Side-chain swaps in an antibody Fv modelled against a Psychrobacter phage tail assembly protein

The target was a phage tail assembly protein from Psychrobacter, possibly a single domain of it: MSKDTSAATIEELKEKDDATAPPALPINPDIETVEFDNPIIRGNLTIAEVNINKPKTGALRGLSLADLLKLDVDTVIKLVPRVSTPPLTENEVAALDPADFLSISTAVVGFFASKDQRAKARQEAETAKAEASPTA

The starting Fv, with its heavy chain (HC) and light chain (LC) each numbered sequentially, was: VH: EVQLVESGGGLVQPGGSLRLSCAASGFTFSQASIHWVRKAPGKGLEWVARILIASGNTRYADSVKGRFTISADTSKNTAYLQMNSLRAEDTAVYYCSRNKGDDASLLAYWGQGTLVTVSS VL: DIQMTQSPSSLSASVGDRVTITCRASQDIRIVLAWYQEKPGKAPKLLIYSADTLESGVPSRFSGSRSGTDFTLTISSLQPEDFATYYCQQNYKLPLTFGQGTKVEIK

A model of the two together, with the target as the first chain:
Amino acid sequence: MSKDTSAATIEELKEKDDATAPPALPINPDIETVEFDNPIIRGNLTIAEVNINKPKTGALRGLSLADLLKLDVDTVIKLVPRVSTPPLTENEVAALDPADFLSISTAVVGFFASKDQRAKARQEAETAKAEASPTA
Amino acid sequence: EVQLVESGGGLVQPGGSLRLSCAASGFTFSQASIHWVRKAPGKGLEWVARILIASGNTRYADSVKGRFTISADTSKNTAYLQMNSLRAEDTAVYYCSRNKGDDASLLAYWGQGTLVTVSS
Amino acid sequence: DIQMTQSPSSLSASVGDRVTITCRASQDIRIVLAWYQEKPGKAPKLLIYSADTLESGVPSRFSGSRSGTDFTLTISSLQPEDFATYYCQQNYKLPLTFGQGTKVEIK
């Protein structure tokens, strides 16, 4: 059927207008993606990044919040399996390269900062990244 | 079964814009990684962009940064590639692809592709 | 960025031949390498991932191997439907990168 001003055409035009720039999927503030420098090999698949979900209070059960905020290694090893997607095991977390372990620990602890603190930290990181950008 | 259907390709002048769509079905869209990969005439495959749907985290090839934006609408199970400031070298068949299992970068499922031609 | 150097660029072979295609990564990518088959007018098809794991539905004449940063795709007995272009791809680190491709043609 040729395109015209029929009801179907009007619906097509409305959808096209609404879709000119679909809203960017907003960054989910309750999920932090961590990309590993040294991926986890799990059987015949590779996990090179994970999502860390903002812990709910129940995920902290049996753990010390004070130890978590100090980046206590054992506490992080116990918590990360509860909040990672795909779920990591304690053994996998314990075997991470130390730099990747620090990145994942920082992601977890970052959820305890206020919204203003997180916005300020992101702005500072973006500024530092722009200043460190390669010349070409 | 997993299905990915690209659309939105066409002829556009240099400097113009196009939006590609990747309609997805047969899997939990919100937990997937969606990638765009292109193949220019007479050339090989080139990775373009990726979105992790759950977090909204995106990454781009250097050749398209600042010009292309990958996005998604979970209510429509559809990923998008907004292509601005198009150049002749962007002429290609564009594929969307979905990851395998827990490997967000292993491209196991592919759509049929949509042709983008950037020419005067 | 991790560069993938694939060889040969093309080869001619007959049905029944053993075909070997190689791919070298510019840095250690462990086993995190995939092989794709591309036919004209069709989307790429995943054949092998994690260097040597065969994707479901792919014939057993396809196999992969790794030695350090050198990866090999082998077709043990070439069939008529195997005339295609083959790509290696590392999925170890973004940006994902492909080899330039190897066109396998009928002799």
């Amino acid at each position: 059927m040729s395109k015209d001003t029929s009801a179907a055409t009007i619906e097509e035009l409305k959808e096209k207008d609404d879709a000119t720039a679909p809203p960017a999927l907003p960054i989910n503030p309750d999920i932090e993606t961590v990309e590993f420098d040294n991926p986890i090999i799990r059987g015949n698949l590779t996990i090179a990044e994970v999502n860390i979900n903002k812990p709910k209070t129940g995920a902290l059960r049996g753990l010390s919040l004070a130890d978590l905020l100090k980046l206590d290694v054992d506490t992080v090893i116990k918590l990360v399996p509860r909040v990672s997607t795909p779920p990591l095991t304690e053994n996998e977390v314990a075997a991470l390269d130390p730099a990747d372990f620090l990145s994942i620990s920082t992601a977890v602890v970052g959820f305890f900062a206020s919204k203003d603190q997180r916005a300020k930290a992101r702005q500072e990181a973006e500024t530092a990244k722009a200043e460190a950008s390669p010349t070409a | 079964e997993v299905q990915l259907v690209e659309s939105g390709g066409g002829l556009v002048q240099p400097g113009g814009s196009l939006r590609l769509s990747c309609a997805a079905s047969g899997f939990t869209f919100s937990q997937a990684s969606i990638h765009w990969v292109r193949k220019a005439p007479g050339k090989g495959l080139e990775w373009v962009a990726r979105i992790l749907i759950a977090s909204g985290n995106t990454r781009y090839a250097d050749s398209v940064k600042g010009r292309f934006t990958i996005s998604a609408d979970t209510s429509k199970n559809t990923a998008y590639l907004q292509m601005n400031s198009l150049r002749a070298e962007d002429t290609a068949v564009y594929y969307c692809s979905r990851n395998k299992g827990d490997d967000a970068s292993l491209l196991a499922y592919w759509g049929q592709g949509t042709l983008v031609t950037v020419s005067s | 960025d991790i560069q993938m150097t694939q060889s040969p660029s093309s080869l001619s072979a007959s049905v029944g031949d053993r075909v070997t295609i190689t791919c070298r990564a510019s840095q250690d990518i462990r086993i995190v390498l995939a092989w794709y088959q591309e036919k004209p007018g069709k989307a790429p098809k995943l054949l092998i991932y994690s260097a040597d794991t065969l994707e479901s539905g792919v014939p057993s004449r396809f196999s992969g191997s790794r030695s350090g940063t050198d990866f090999t795709l082998t077709i043990s007995s070439l069939q008529p439907e195997d005339f295609a272009t083959y790509y290696c791809q590392q999925n170890y680190k973004l940006p994902l990168t492909f080899g330039q491709g190897t066109k396998v043609e009928i002799k």

All structures and effects on binding described here were predicted by computer, and none was measured in a laboratory.

Round 1 introduced HC D102E and LC Y92R, and predicted affinity worsened relative to the starting design. In CDR-H3, the longer glutamate preserved the aspartate's salt bridge to target R42 and its contact with target P86. In CDR-L3, the arginine lay against target P39 as the tyrosine had, and added a hydrogen bond to the backbone of target D37. These contacts did not explain the decline.

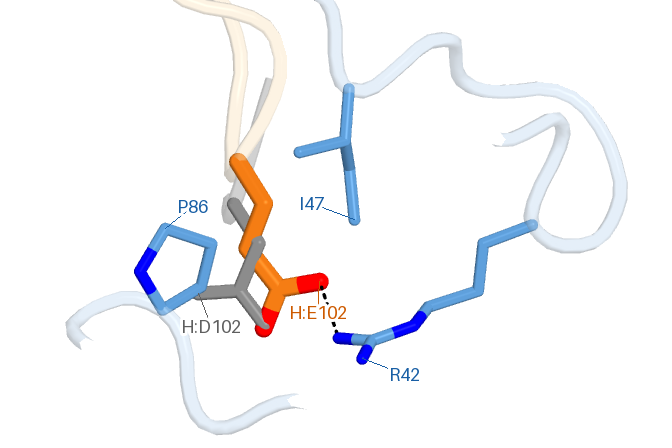
HC D102E is shown near target R42, I47 and P86, with the old side chain in gray, the new one in orange and the target residues in blue. Here and below, any dashes link polar atoms that lie close in one sampled model; the text goes by what most predictions agree on, which may be fewer bonds.

In round 2, with HC L52S and HC S55F in CDR-H2, predicted binding went down sharply. L52 had rested on target T33, while S55 had touched target I31 and hydrogen-bonded to T33 and, backbone to backbone, to target N28. The variant could not be placed reliably on the target, so its contacts were unknown. Removing a nonpolar support or crowding this strand with a ring may have been responsible.

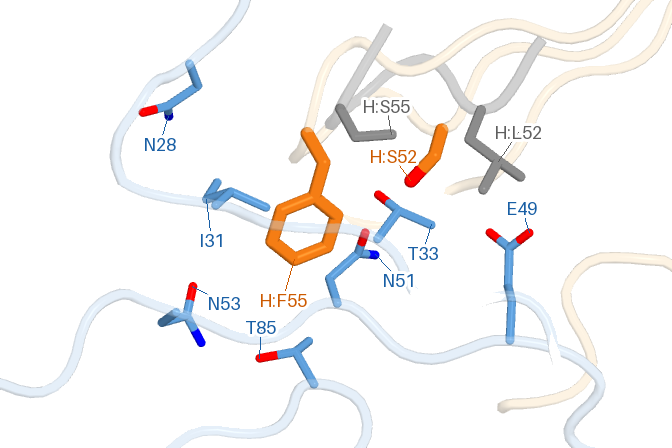
HC S55F and HC L52S are shown near target N28, I31, T33 and E49.

Round 3 paired HC A54G with LC N91G, and the variant was predicted to come out behind the starting design. HC A54, in CDR-H2, had only grazed target N28, I31 and N51, and glycine still grazed the first two. LC 91, in CDR-L3, went from no stable contact to brushing target A48, and HC L52 gained contact with target E49. Such small changes explained little, although two glycines may have loosened the loops.

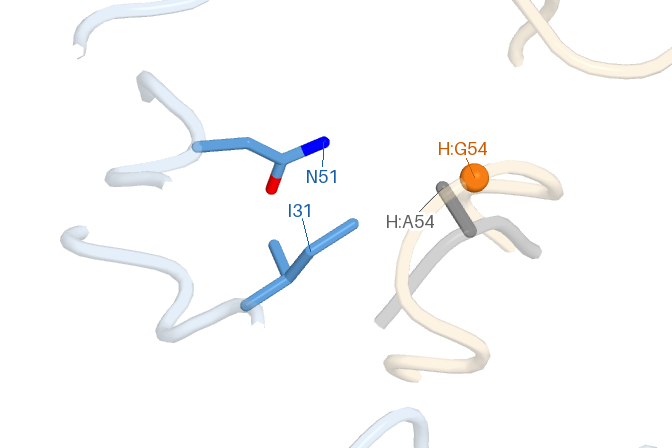
HC A54G is shown near target I31 and N51.

The round 4 variant, HC R59F with HC D102L, looked like a much worse binder than the starting design in the model. R59, in CDR-H2, had formed a salt bridge with target E35, whereas phenylalanine found no lasting partner. L102 lay against target R42 and P86 without the former charge pairing, and LC S50 no longer packed against target N44. Leaving the acidic E35 without this arginine plausibly contributed, though the two swaps could not be separated.

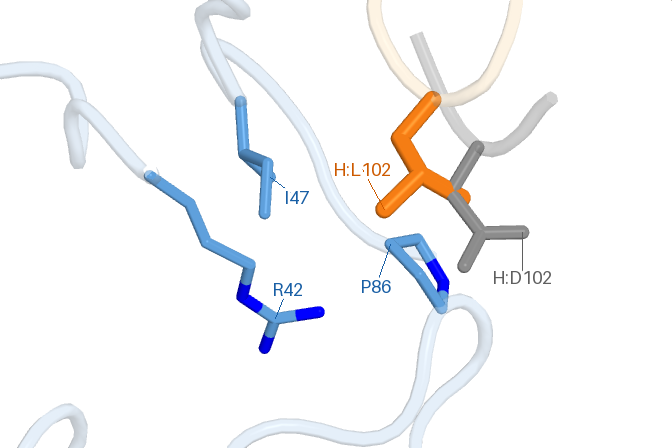
HC D102L is shown near target R42, I47 and P86.

For round 5, the model estimated that HC A104L and LC I31K boosted binding. The CDR-H3 leucine touched target E49 as the alanine had, but offered more nonpolar surface. In CDR-L1, the lysine exchanged contact with target I41 for a hydrogen bond to the backbone of target G43, a loop residue that a long, flexible donor may reach well. HC L52 also gained contact with E49, while LC S50 lost its hydrogen bond to the target N44 backbone. Both swaps were carried forward as the best design so far.

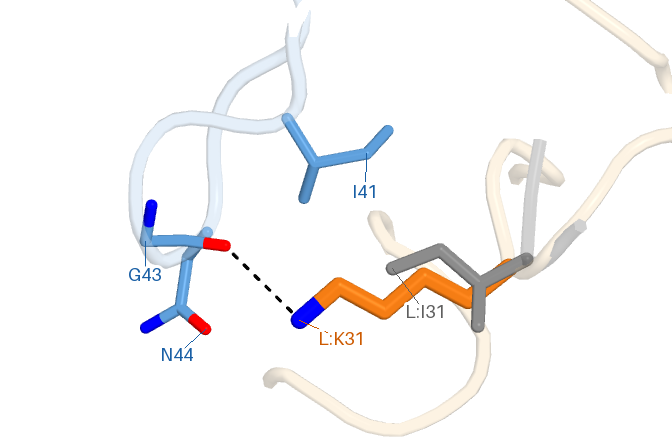
LC I31K is shown near target I41, G43 and N44.

In round 6, HC D103T and LC K31Q were predicted to weaken binding greatly relative to the best design so far. D103, in CDR-H3, had lain against target L45 and T46 and hydrogen-bonded to the T46 backbone, whereas threonine scarcely reached either. The glutamine returned to target I41 and gave up the G43 bond. LC S50 recovered its bond to target N44, but LC K93 lost a salt bridge to target D37. The loss of two neighboring backbone anchors was a likely cause.

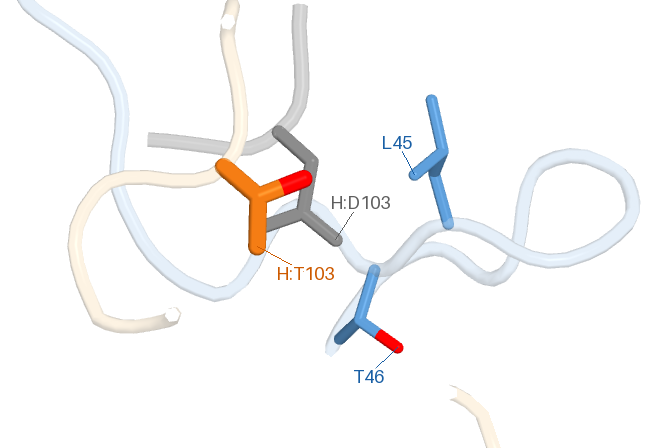
HC D103T is shown near target L45 and T46.

Round 7 introduced HC L104F and LC V32F, and predicted affinity worsened markedly. Each ring touched more of the target: F104 added P86 to E49, and F32, in CDR-L1, added I41 to T46. However, LC R30 lost its hydrogen bond to the target P39 backbone, and the salt bridge from LC K93 to target D37 broke. The added bulk may have pushed the LC away from these polar partners.

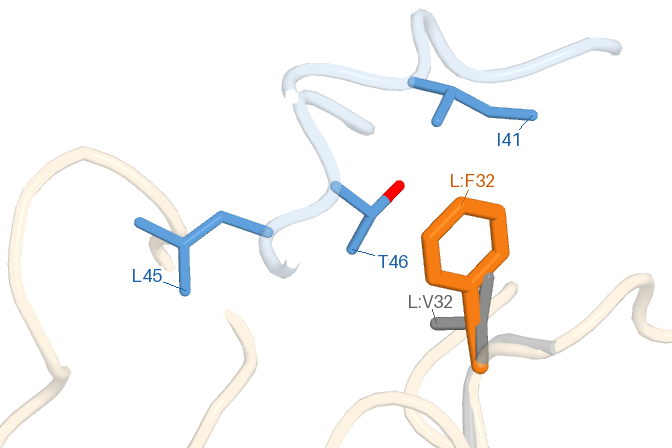
LC V32F is shown near target I41, L45 and T46, with the old binder laid onto the new pose.

With LC V32H and LC Y49N in round 8, modelled binding went down steeply. The histidine touched target I41 and T46 and hydrogen-bonded to T46. Framework Y49 had covered target N44 and L45, but the smaller asparagine only skimmed N44. LC S50 regained its N44 bond, while LC K31 lost target G43 and LC K93 lost target D37. As in round 7, a ring at LC 32 coincided with broken polar contacts nearby, although losing the tyrosine could have mattered as much.

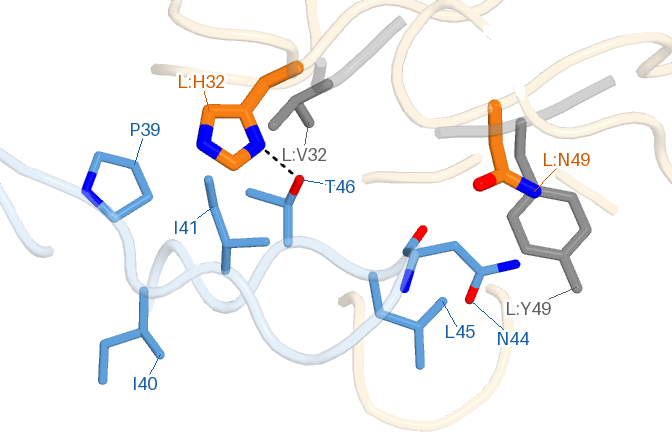
LC V32H and LC Y49N are shown near target I41, N44, L45 and T46.

Round 9 combined HC Q31E with HC D102Y, which were predicted to come out ahead of the best design so far. HC 31, in CDR-H1, made no stable target contact before or after. Y102 gave up the salt bridge to target R42 but hydrogen-bonded to its backbone and packed against target R42, L45, I47 and P86. HC L52 lost contact with target E49. A ring with a polar tip appeared to suit this largely nonpolar patch, making the tyrosine the likelier contributor, though it was not tested alone. Both swaps were kept.

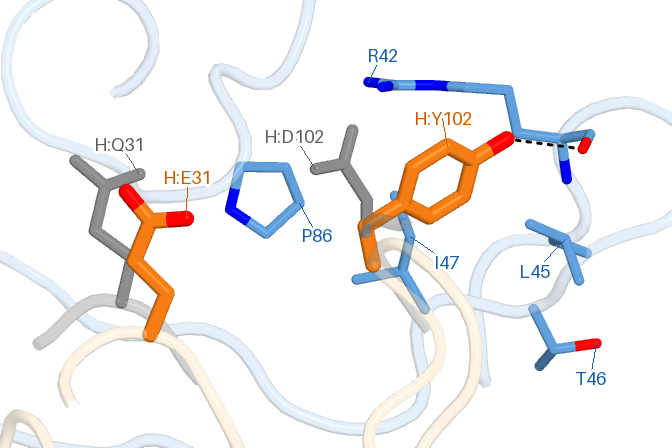
HC D102Y and HC Q31E are shown in a close-up that includes target R42, L45, I47 and P86.

The round 10 variant, HC S105L with LC L94S, looked like a better binder than the best design so far in the prediction. The CDR-H3 serine had hardly touched target E49, whereas leucine settled against both A48 and E49. In CDR-L3, a leucine that had only brushed target E35 and E49 became a serine that hydrogen-bonded to E49. The pair seemed to put nonpolar bulk where it could pack and a hydroxyl where it could meet the carboxylate. Both swaps were carried forward.

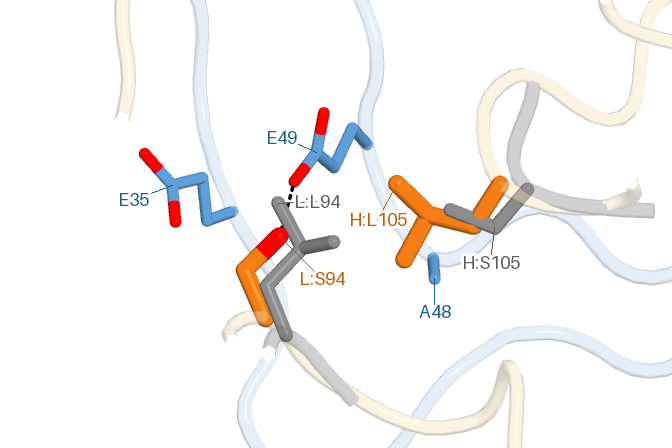
HC S105L and LC L94S are shown near target E35, A48 and E49.

For round 11, the model estimated that HC Y102S and LC K31E diminished binding. Of the tyrosine's contacts, serine retained only target P86. The glutamate lay on target I41 and, lacking a side-chain donor, could not replace the lysine's bond to the target G43 backbone. HC A54 also lost a backbone hydrogen bond to target N28. The result was consistent with a role for the contacts gained in rounds 5 and 9, without showing which mattered more.

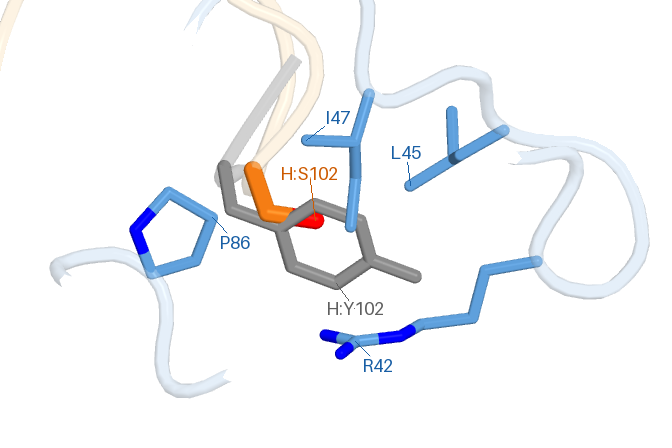
HC Y102S is shown near target R42, L45, I47 and P86.

In round 12, HC S55A and HC L104S left predicted binding essentially unchanged. A55 kept the backbone bond to target N28 and the contact with target I31, but lost the bond to target T33. S104 replaced packing against target E49 with a hydrogen bond. Elsewhere, HC I51 left target L25, HC A54 lost its N28 bond and LC S94 lost its E49 bond. Neither the S55 hydroxyl nor the L104 bulk appeared essential, though opposing effects may have cancelled. The swaps were not retained.

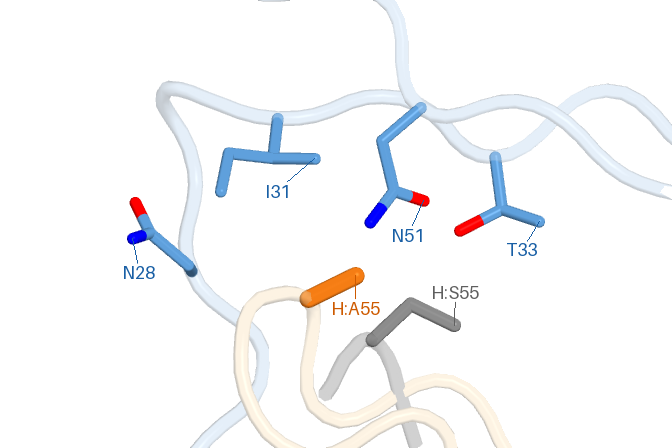
HC S55A is shown near target N28, I31, T33 and N51.

Round 13 introduced HC L52R and HC A54G, and predicted affinity worsened greatly. The arginine touched target N51 in place of T33, and both HC 54 and HC S55 lost their backbone bonds to target N28. HC Y102 slipped off target R42 and I47 toward P87, HC Q82 met target P22, and HC R59 came close to the like-charged target K129. Disturbing CDR-H2 thus seemed to unsettle CDR-H3 as well.

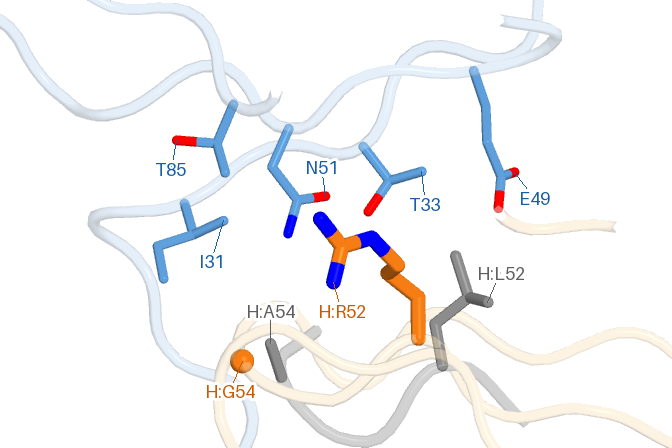
HC L52R and HC A54G are shown near target I31, T33, E49 and N51.

With HC R50E and HC A54S in round 14, predicted binding went down by a wide margin. R50, in CDR-H2, had formed salt bridges with target E35 and E49, and its replacement put a negative charge beside E49. S54 hydrogen-bonded to target N51 instead of N28. HC R59 picked up a salt bridge to E49, but HC N57 left target T33, HC L105 left E49, and LC Y92 lost a bond to the target D37 backbone. Charge reversal beside the acidic pair was the most plausible cause.

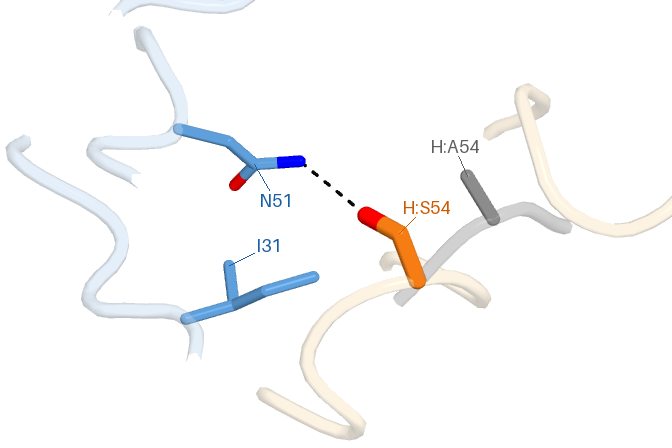
HC A54S is shown near target I31 and N51.

Round 15 combined HC R59Y with HC D103Y, which were predicted to come out far behind the best design so far. Y59 touched and hydrogen-bonded to target E35 but could not form a salt bridge. Y103 kept contact with target L45 and lost T46, including the backbone bond. The binder shifted, with HC R19 leaving target P22 and HC Y102 no longer packing against target R42. New hydrogen bonds from HC N57 to target T33 and R122, and from LC S50 to target N44, apparently did not compensate. As in rounds 4 and 6, the original charged residues seemed hard to replace.

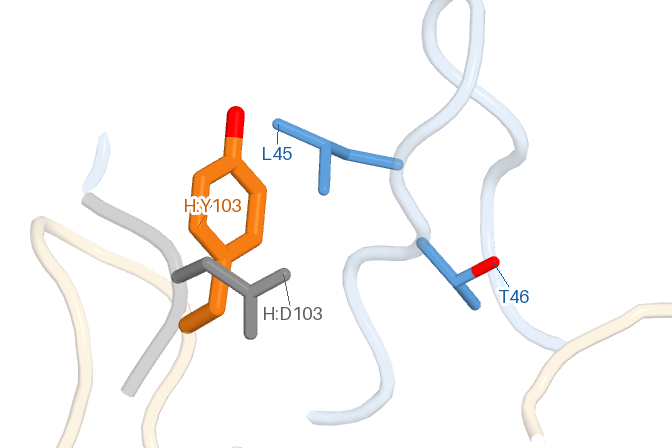
HC D103Y is shown near target L45 and T46.

The round 16 variant, HC N57S with LC S50G, looked like neither a better nor a worse binder in the model. In CDR-H2, contact with target T33 faded to light touches on I27, T33 and E35. In CDR-L2, glycine only skimmed target N44, where serine had rested. HC Q82 gained contact with target P22. The two original side chains probably contributed little, and the swaps were not retained.

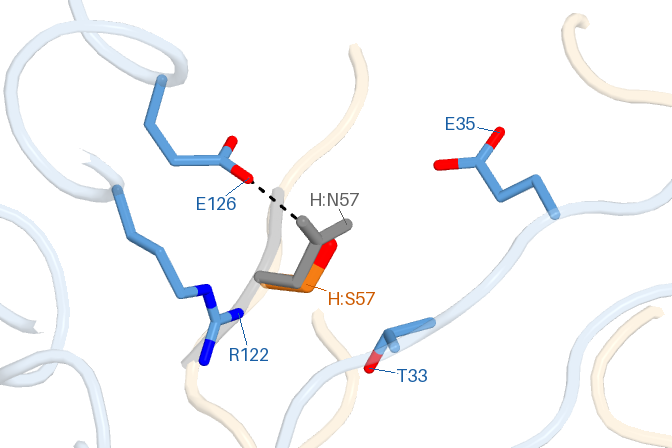
HC N57S is shown near target T33, E35, R122 and E126, with the old binder laid onto the new pose.

For round 17, the model estimated that HC L52R and HC S55R diminished binding severely. R52 left target T33 for a salt bridge to E49 and a hydrogen bond to the T85 backbone. R55 kept the target N28 bond, touched I27, I31 and E32, hydrogen-bonded to the I31 backbone and formed a salt bridge with E32. However, HC A54 lost its N28 bond, and HC Y102 again moved from target R42 and I47 toward P87. Since round 13 shared L52R and the same displacement, this arginine may have disrupted more than its new contacts were worth.

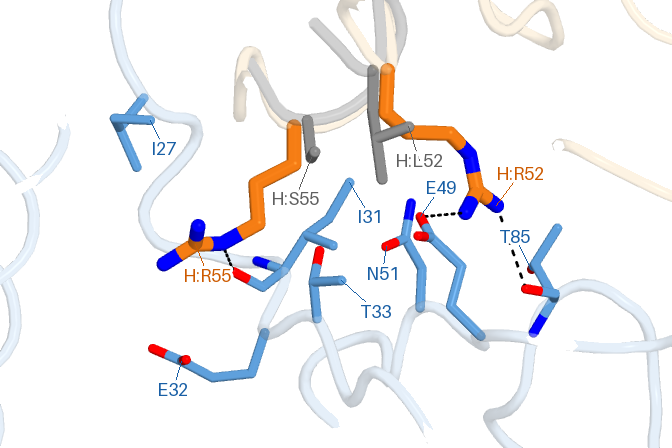
HC S55R and HC L52R are shown near target I31, E32, T33, E49 and T85.

The best design overall came from round 10 and carried HC Q31E, D102Y, A104L and S105L with LC I31K and L94S. It was predicted to bind far better than the starting design, with a confidently modelled interface. Its sequence was: VH: EVQLVESGGGLVQPGGSLRLSCAASGFTFSEASIHWVRKAPGKGLEWVARILIASGNTRYADSVKGRFTISADTSKNTAYLQMNSLRAEDTAVYYCSRNKGYDLLLLAYWGQGTLVTVSS VL: DIQMTQSPSSLSASVGDRVTITCRASQDIRKVLAWYQEKPGKAPKLLIYSADTLESGVPSRFSGSRSGTDFTLTISSLQPEDFATYYCQQNYKSPLTFGQGTKVEIK

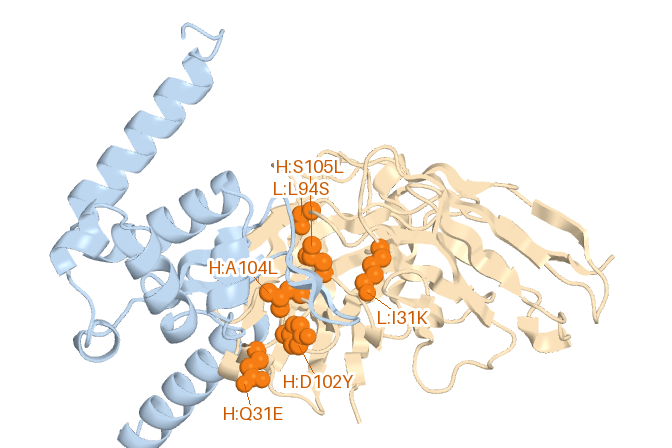
The final complex is shown with the target in pale blue, the binder in pale orange and the side chains that differ from the start as orange spheres.

Because swaps were made in pairs, the preferences at single positions remained inferences. At target E35 and E49, the predictions favored arginines at HC 50 and 59, supported by a small hydrogen-bond donor at LC 94 and leucine at HC 105 against target A48 and E49. Along target R42 to I47, they favored tyrosine at HC 102 for the nonpolar patch, aspartate at HC 103 for the T46 backbone, lysine at LC 31 for the G43 backbone, a compact valine at LC 32 and tyrosine at LC 49. Near target N28 to T33, they favored leucine at HC 52, alanine at HC 54 and a small residue at HC 55. HC 57 and LC 50 tolerated smaller residues, and HC 104 accepted leucine or serine.

The predictions argued against an acid at HC 50, arginine at HC 52, glycine at HC 54, bulk at HC 55, and rings at HC 59, HC 103, HC 104 or LC 32. Extra contacts were generally not favored when they came at the expense of the existing backbone hydrogen bonds or the seating of HC Y102.